The starting design is an 86-residue helical minibinder that sits across the β-sheet and neighbouring loops of its target, the RRM domain of the single-stranded TG1-3 DNA-binding protein from Schizosaccharomyces pombe. All structures here are modelled, and every effect on binding is predicted from them rather than measured.

Target sequence: NSIYVSGLSVTLTNEGLKEMFDAYNPTRARIAVRSLPPYIIRRIKLRGEQRRGRGFGFVSFANAEDQSRAIEEMNGKQVGDLTLVVKSAVF

Starting design: GYSRKVQRLIIRVGRRAKNFVRKNPGISAEIVRNAILFLMDEAIDEMGLSDEELEQIDEAIEMFERAGDNVYALAQELEARAEAAQ

This is the structural model for those sequences.
Amino acid sequence: NSIYVSGLSVTLTNEGLKEMFDAYNPTRARIAVRSLPPYIIRRIKLRGEQRRGRGFGFVSFANAEDQSRAIEEMNGKQVGDLTLVVKSAVF
Amino acid sequence: GYSRKVQRLIIRVGRRAKNFVRKNPGISAEIVRNAILFLMDEAIDEMGLSDEELEQIDEAIEMFERAGDNVYALAQELEARAEAAQ
Repeated sequence: NSIYVSGLSVTLTNEGLKEMFDAYNPTRARIAVRSLPPYIIRRIKLRGEQRRGRGFGFVSFANAEDQSRAIEEMNGKQVGDLTLVVKSAVF
Repeated sequence: GYSRKVQRLIIRVGRRAKNFVRKNPGISAEIVRNAILFLMDEAIDEMGLSDEELEQIDEAIEMFERAGDNVYALAQELEARAEAAQ
């Protein structure tokens, strides 16, 4: 019971994505991050910087009812300058 | 050639990508591509790849990103190529 979410800020965290869907009782949220060469990842960590997201992620729910509500109510919603795309994503 | 861990990662992602497409009929190519990138990231986190293996993954990631509408066929091809290399 998962959804695909795009239209996300590249600075959004897993915790931020999960909080965005709090009304629907999410069990897990994970953003997709950019894949980088290992030496760049180490340099980012040394500078205290955060890896940039790809602008999308996935949110999981315990049941289909919460998943369906999240899709219906959040798809097309405006968050800042961006419009959320929320679709079913069954793995 | 690719290490055995990288080969296993490619097979796992390809298999999961095929299942994802089958379970989500009519899903757009953009979402499929993004799901594959996510599956790659997840597998990388779980398998604990070396720096050399991570560099090998860059090529695989680019292949999936370029696939677009043909990601299902690419996943099948990569799975077959990895099995043939065993």

On the binder's first helix and the following loop, Phe20, Lys23 and Asn24 hold the target's tail, Ala89 to Phe91. The second helix crosses the sheet, setting Asn34 against target Tyr4 and Phe56, and Phe38 against target Arg30, Ala32 and Phe58. The third helix reaches target Pro38, Arg42 and Arg54. Each mutant is made from the running best binder, initially this design, and compared with it.

What happens when asparagine 34 to glutamate is paired with aspartate 51 to proline? Predicted binding is weaker. Binder Asn34 normally hydrogen-bonds to target Tyr4, and Asp51 forms a salt bridge with target Arg42. Both links may be disrupted, but the mutant cannot be placed reliably, so its contacts are unknown.

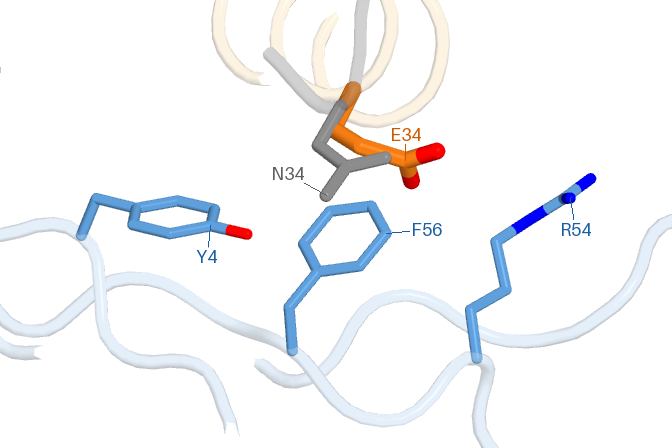
Asparagine 34 to glutamate, overlaid on the earlier pose, with the old side chain gray, the new one orange and target Tyr4, Arg54 and Phe56 blue. Here and below, any dashes link polar atoms that lie close in one sampled model; the text goes by what most predictions agree on, which may be fewer bonds.

How does the binder fare with asparagine 24 to glutamate and aspartate 58 to alanine? The pair weakens predicted binding. Glu24 loses asparagine's hydrogen bond to the backbone of target Val90, perhaps because a carboxylate cannot donate one, and binder Lys23 lets go of target Phe91. Ala58 gives up only a glancing contact with target Ser35.

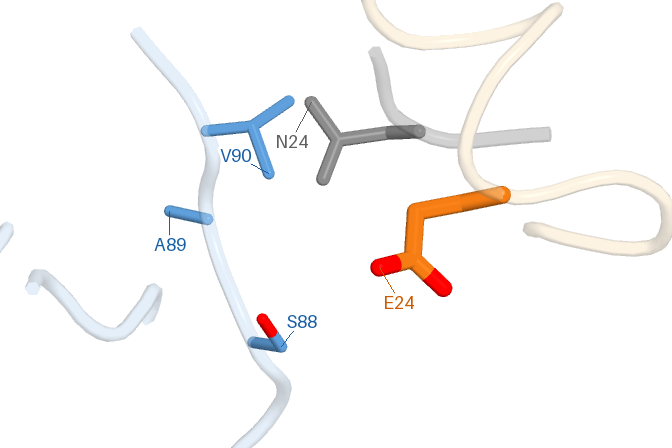
Asparagine 24 to glutamate, beside target Ser88, Ala89 and Val90.

What comes of asparagine 19 to arginine, leucine 54 to lysine and isoleucine 57 to alanine? Predicted binding is stronger, and this mutant becomes the running best. Arg19 just reaches target Phe91, Lys54 rests on target Pro38 as leucine does, and position 57 has no lasting target contact either way. These small differences do not explain the gain.

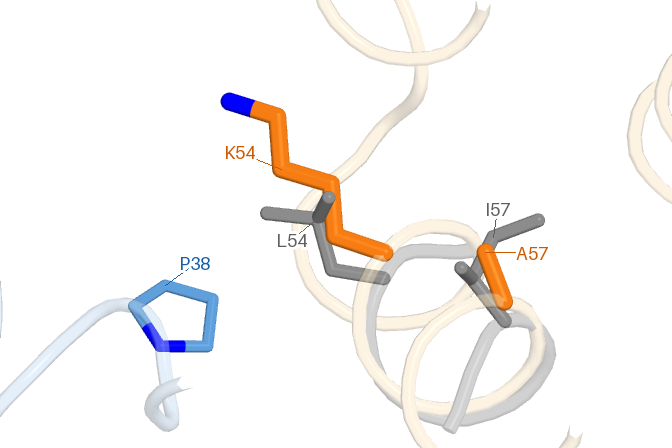
Leucine 54 to lysine and isoleucine 57 to alanine, with target Pro38.

What does phenylalanine 20 to histidine do? It makes predicted binding much weaker. His20 hydrogen-bonds to the backbone of target Val90 but loses target Phe91, while binder Lys23 and Asn24 lose their hydrogen bonds to the tail. The smaller, more polar ring probably supports this nonpolar stretch less well.

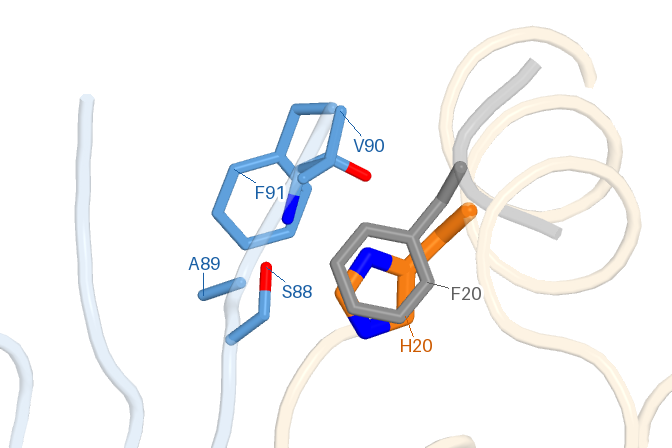
Phenylalanine 20 to histidine, beside target Ser88 to Phe91.

What follows from phenylalanine 20 to tyrosine, lysine 23 to methionine and glutamate 42 to tyrosine? Predicted binding is far weaker. Methionine cannot supply lysine's hydrogen bond to the backbone of target Phe91, and Tyr42 removes a negative charge near target Arg30. With no dependable pose, the loss cannot be traced to any one mutation.

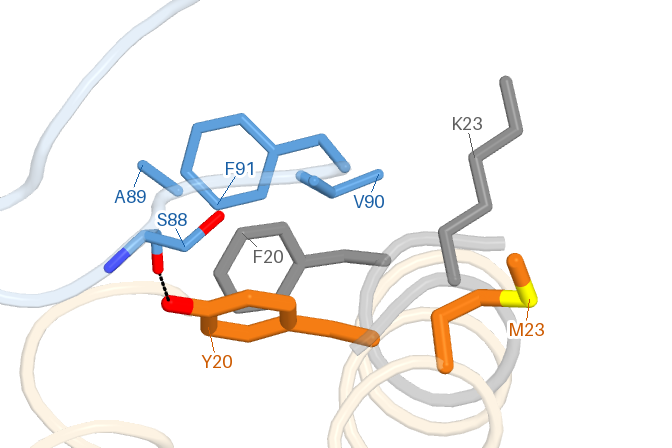
Phenylalanine 20 to tyrosine and lysine 23 to methionine, near target Ser88 to Phe91.

How about phenylalanine 20 to tyrosine with asparagine 34 to aspartate? This mutant has much weaker predicted binding. Both new residues keep their predecessors' partners, though binder Lys23, Asn24 and Ile31 each lose a contact. Burying aspartate's charge against target Tyr4 and Phe56 may be costly, but the added hydroxyl could contribute too.

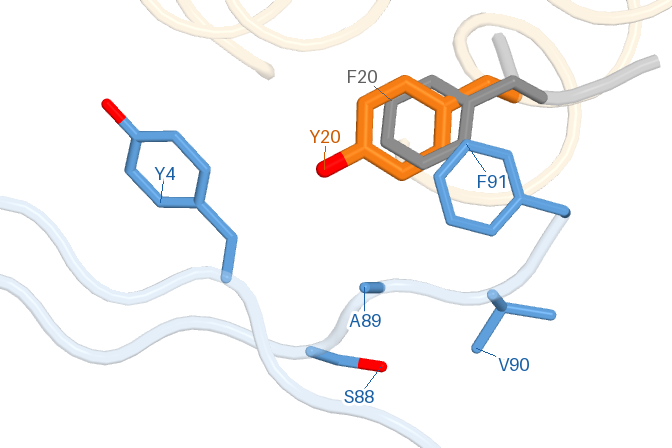
Phenylalanine 20 to tyrosine, with target Tyr4 and Ser88 to Phe91.

What is the effect of phenylalanine 38 to asparagine? Predicted binding becomes much weaker. The binder's ring spans target Arg30, Ala32 and Phe58, whereas Asn38 reaches only the last. A short polar side chain likely leaves this patch of the sheet poorly covered. The salt bridge from binder Asp51 to target Arg42 also disappears.

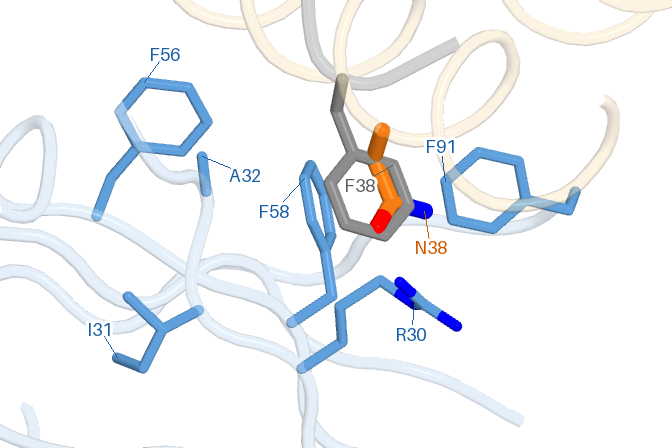
Phenylalanine 38 to asparagine, among target Arg30, Ala32, Phe56 and Phe58.

How does arginine 19 to proline turn out? The result is weaker predicted binding. A light contact with target Phe91 vanishes, and target Arg30 switches its salt bridge from binder Asp45 to Glu42. Proline lacks the backbone hydrogen that a helix uses, so it may also unsettle the turn carrying binder Phe20.

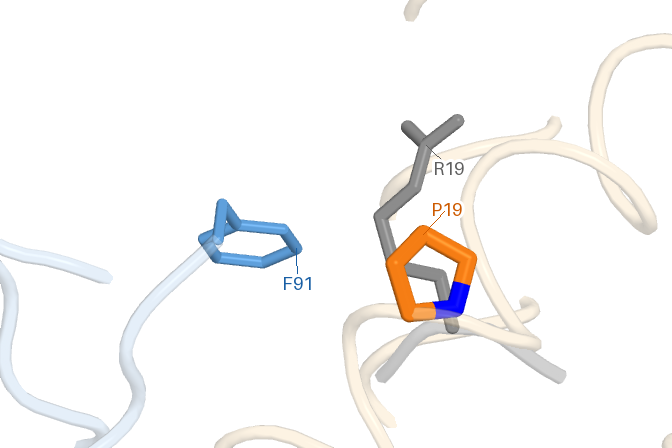
Arginine 19 to proline, near target Phe91.

What if phenylalanine 20 to tryptophan accompanies isoleucine 31 to valine? Predicted binding is far weaker. Trp20 adds a hydrogen bond to the backbone of target Ser88, but the binder shifts, and its Lys23 and Asn24 lose their bonds to the tail. The shorter Val31 no longer reaches target Lys87. Crowding by the larger ring, lost packing or both could be responsible.

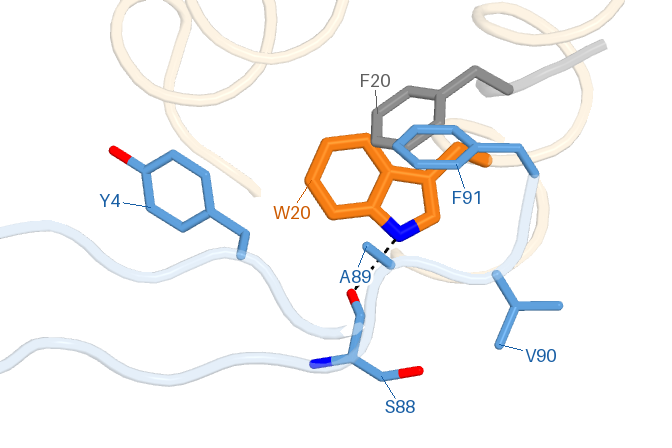
Phenylalanine 20 to tryptophan, with target Tyr4 and Ser88 to Phe91.

Where do phenylalanine 20 to tyrosine and lysine 23 to arginine lead? They give weaker predicted binding. Both conservative mutations preserve their own contacts with the tail, although binder Asn24 stops packing against target Val90. Elsewhere two salt bridges form and two break, leaving no clear explanation.

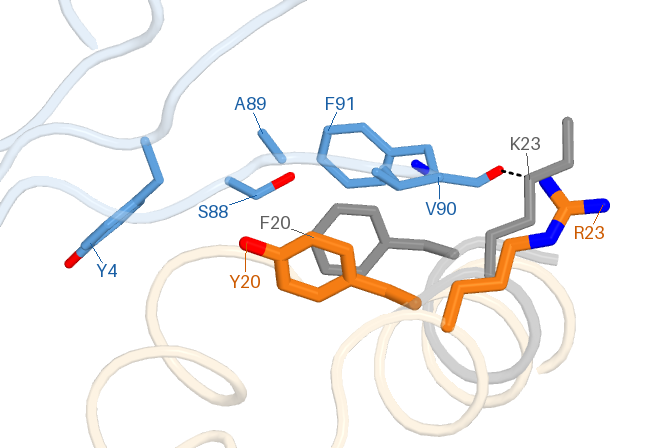
Phenylalanine 20 to tyrosine and lysine 23 to arginine, near target Tyr4 and Ser88 to Phe91.

What happens with asparagine 24 to leucine, alanine 35 to lysine and leucine 39 to lysine? Predicted binding weakens sharply. No trustworthy pose emerges, so only the old contacts offer clues. Leucine cannot replace asparagine's hydrogen bond to target Val90, and the lysines would put long, charged side chains where nonpolar ones face target Phe58 and Phe91.

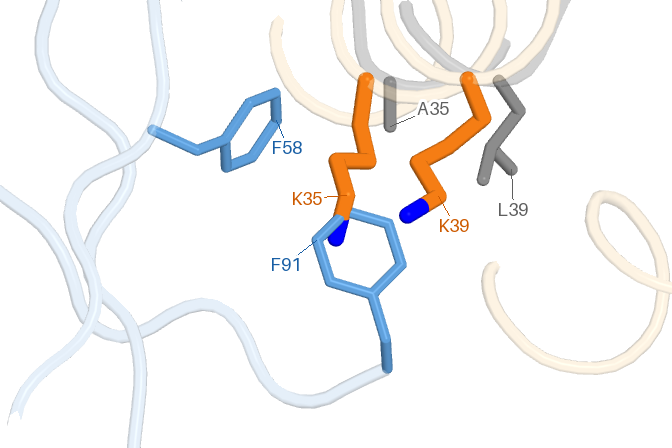
Alanine 35 to lysine and leucine 39 to lysine, overlaid on the earlier pose beside target Phe58 and Phe91.

How does arginine 19 to isoleucine combine with phenylalanine 20 to tyrosine? Together they weaken predicted binding. Ile19 sits more closely against target Phe91, and Tyr20 keeps its three partners in the tail. However, binder Lys23, Asn24 and Ile31 each lose a contact, which may outweigh the gains here and along the second helix.

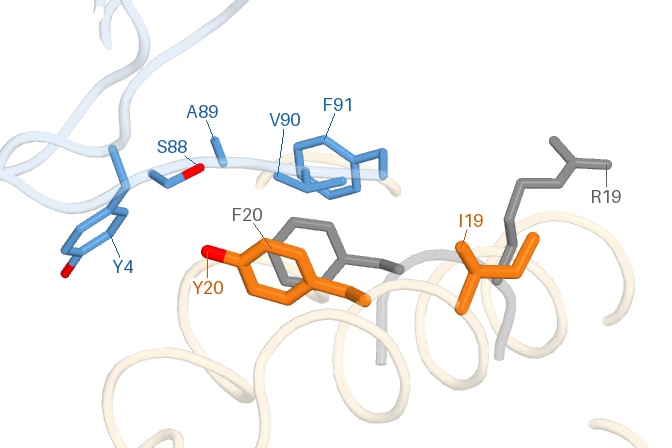
Arginine 19 to isoleucine and phenylalanine 20 to tyrosine, with target Tyr4 and Ser88 to Phe91.

What results from phenylalanine 38 to tryptophan, aspartate 51 to tryptophan and isoleucine 61 to aspartate? Predicted binding is weaker. Trp38 extends to target Phe91, Asp61 pairs with target Arg34, and Trp51 spreads over target Leu36 to Pro38. Giving up the salt bridge to target Arg42 may matter, but the contacts otherwise offer little explanation.

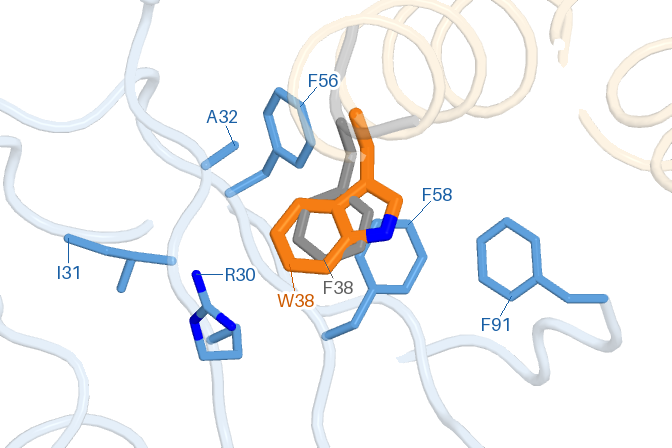
Phenylalanine 38 to tryptophan, among target Arg30, Ala32, Phe58 and Phe91.

What does aspartate 41 to glutamine do? Predicted binding is much stronger, and the mutation joins the running best. Where Asp41 merely grazes target Val33, Gln41 hydrogen-bonds to the backbone of target Ile31 and Val33 and lies against Ala32 between them. Its extra length and neutral amide, able to both donate and accept hydrogen bonds, seem well suited to this exposed backbone.

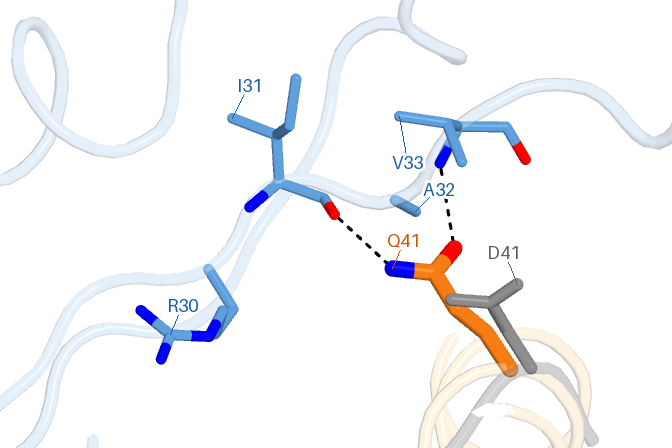
Aspartate 41 to glutamine, beside target Arg30 to Val33.

How does the binder respond to asparagine 34 to valine? Its predicted binding is far weaker. Valine's side chain cannot make the hydrogen bond to target Tyr4, and its branched shape is less suited to a helix. Either could contribute, though the mutant's placement is too uncertain to tell.

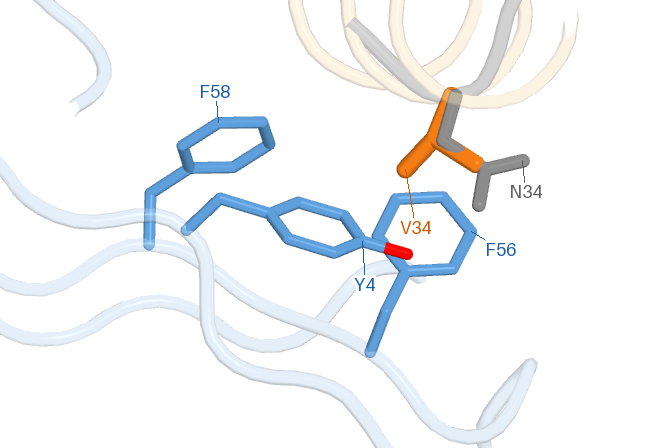
Asparagine 34 to valine, overlaid on the earlier pose with target Tyr4, Phe56 and Phe58.

What about isoleucine 61 to threonine with valine 71 to alanine? Predicted binding grows stronger, and both are carried forward. Thr61, like isoleucine, only brushes target Ser35 and Arg54, and position 71 stays off the interface. The benefit may be indirect: binder Leu37 now meets target Phe56, and binder Glu62 replaces Asp58 in hydrogen-bonding to target Ser35, although binder Lys23 loses its bond to the tail.

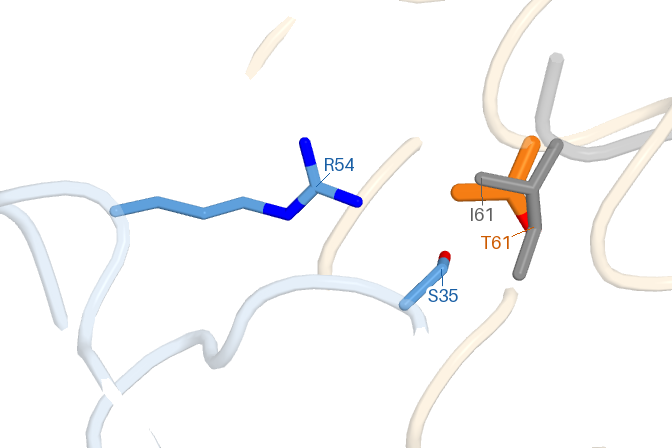
Isoleucine 61 to threonine, near target Ser35 and Arg54.

What follows from glutamine 41 to lysine? This mutation leaves predicted binding much weaker. Lys41 touches target Val33 but forfeits both backbone hydrogen bonds and brings its positive charge close to target Arg51. Repulsion on top of the lost bonds is a likely cause.

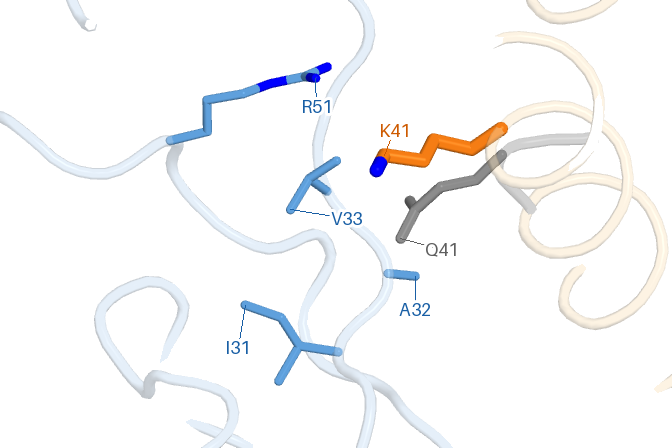
Glutamine 41 to lysine, with target Ile31, Ala32, Val33 and Arg51.

How do glutamine 41 to isoleucine and glutamate 55 to isoleucine fare? Predicted binding is about the same, so the running best stands. Ile41 trades the backbone hydrogen bonds for packing against target Ala32 and Val33, while Ile55 stays on target Pro38. Nonpolar contact, including extra packing by binder Phe38, may make up for the bonds.

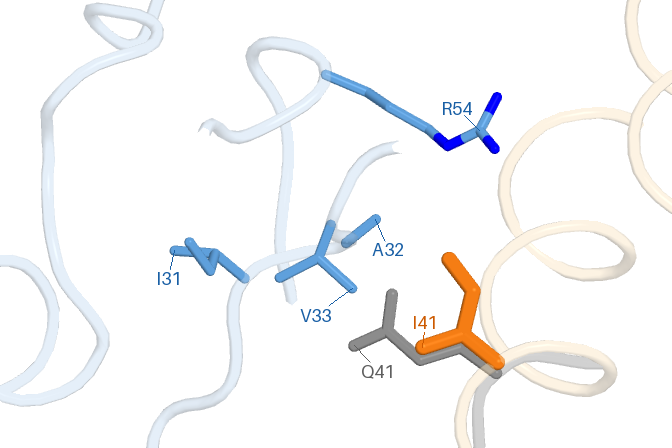
Glutamine 41 to isoleucine, with target Ile31, Ala32, Val33 and Arg54.

What happens with phenylalanine 20 to tryptophan and lysine 54 to leucine? Predicted binding is much weaker. Trp20 hydrogen-bonds to the backbone of target Val90, but binder Asn24 loses its hold on the tail, suggesting that the bulkier ring displaces it. Leu54 keeps the contact with target Pro38, though it may still share in the loss.

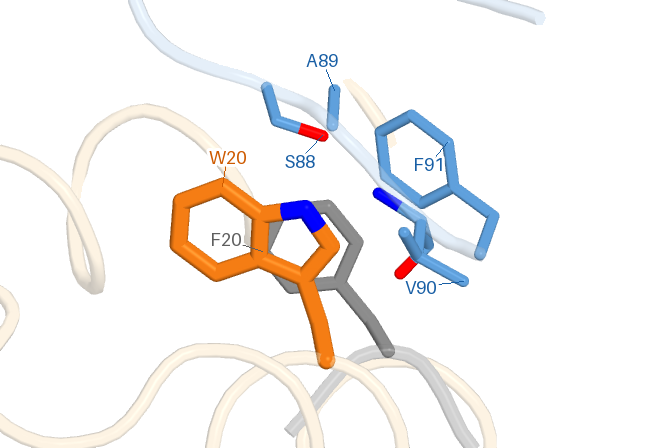
Phenylalanine 20 to tryptophan, beside target Ser88 to Phe91.

The best design overall combines asparagine 19 to arginine, aspartate 41 to glutamine, leucine 54 to lysine, isoleucine 57 to alanine, isoleucine 61 to threonine and valine 71 to alanine. Its interface is modelled with confidence, and its predicted binding is much stronger than the starting design's.

Final design: GYSRKVQRLIIRVGRRAKRFVRKNPGISAEIVRNAILFLMQEAIDEMGLSDEEKEQADEATEMFERAGDNAYALAQELEARAEAAQ

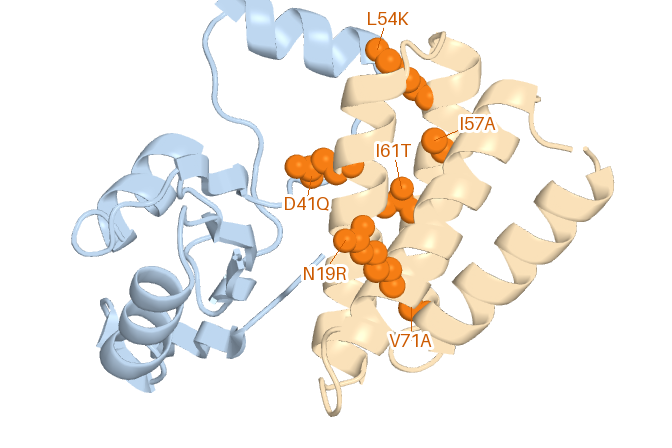
The final complex, with the target pale blue, the binder pale orange and the side chains that differ from the start as orange spheres.

Against this target, the predictions favor a binder that holds the tail and the sheet together. At the tail they prefer Phe20, supported by Lys23 and a hydrogen-bonding Asn24. Every mutant with another ring at position 20 has weaker predicted binding, though only histidine is tested alone. Over the sheet they favor a neutral amide at binder position 34 for target Tyr4, phenylalanine at 38, and nonpolar side chains at 31, 35 and 39, these three judged only from combined mutations.

Binder position 41 gives the clearest predicted gain, with glutamine bonding to the target's backbone and isoleucine a possible alternative. The favored third helix is polar, offering acidic side chains to target Arg42 and Arg54. The predictions argue against aspartate or lysine at 41, a small polar residue at 38, new charges facing the target's aromatic rings, and proline in the binder's helices.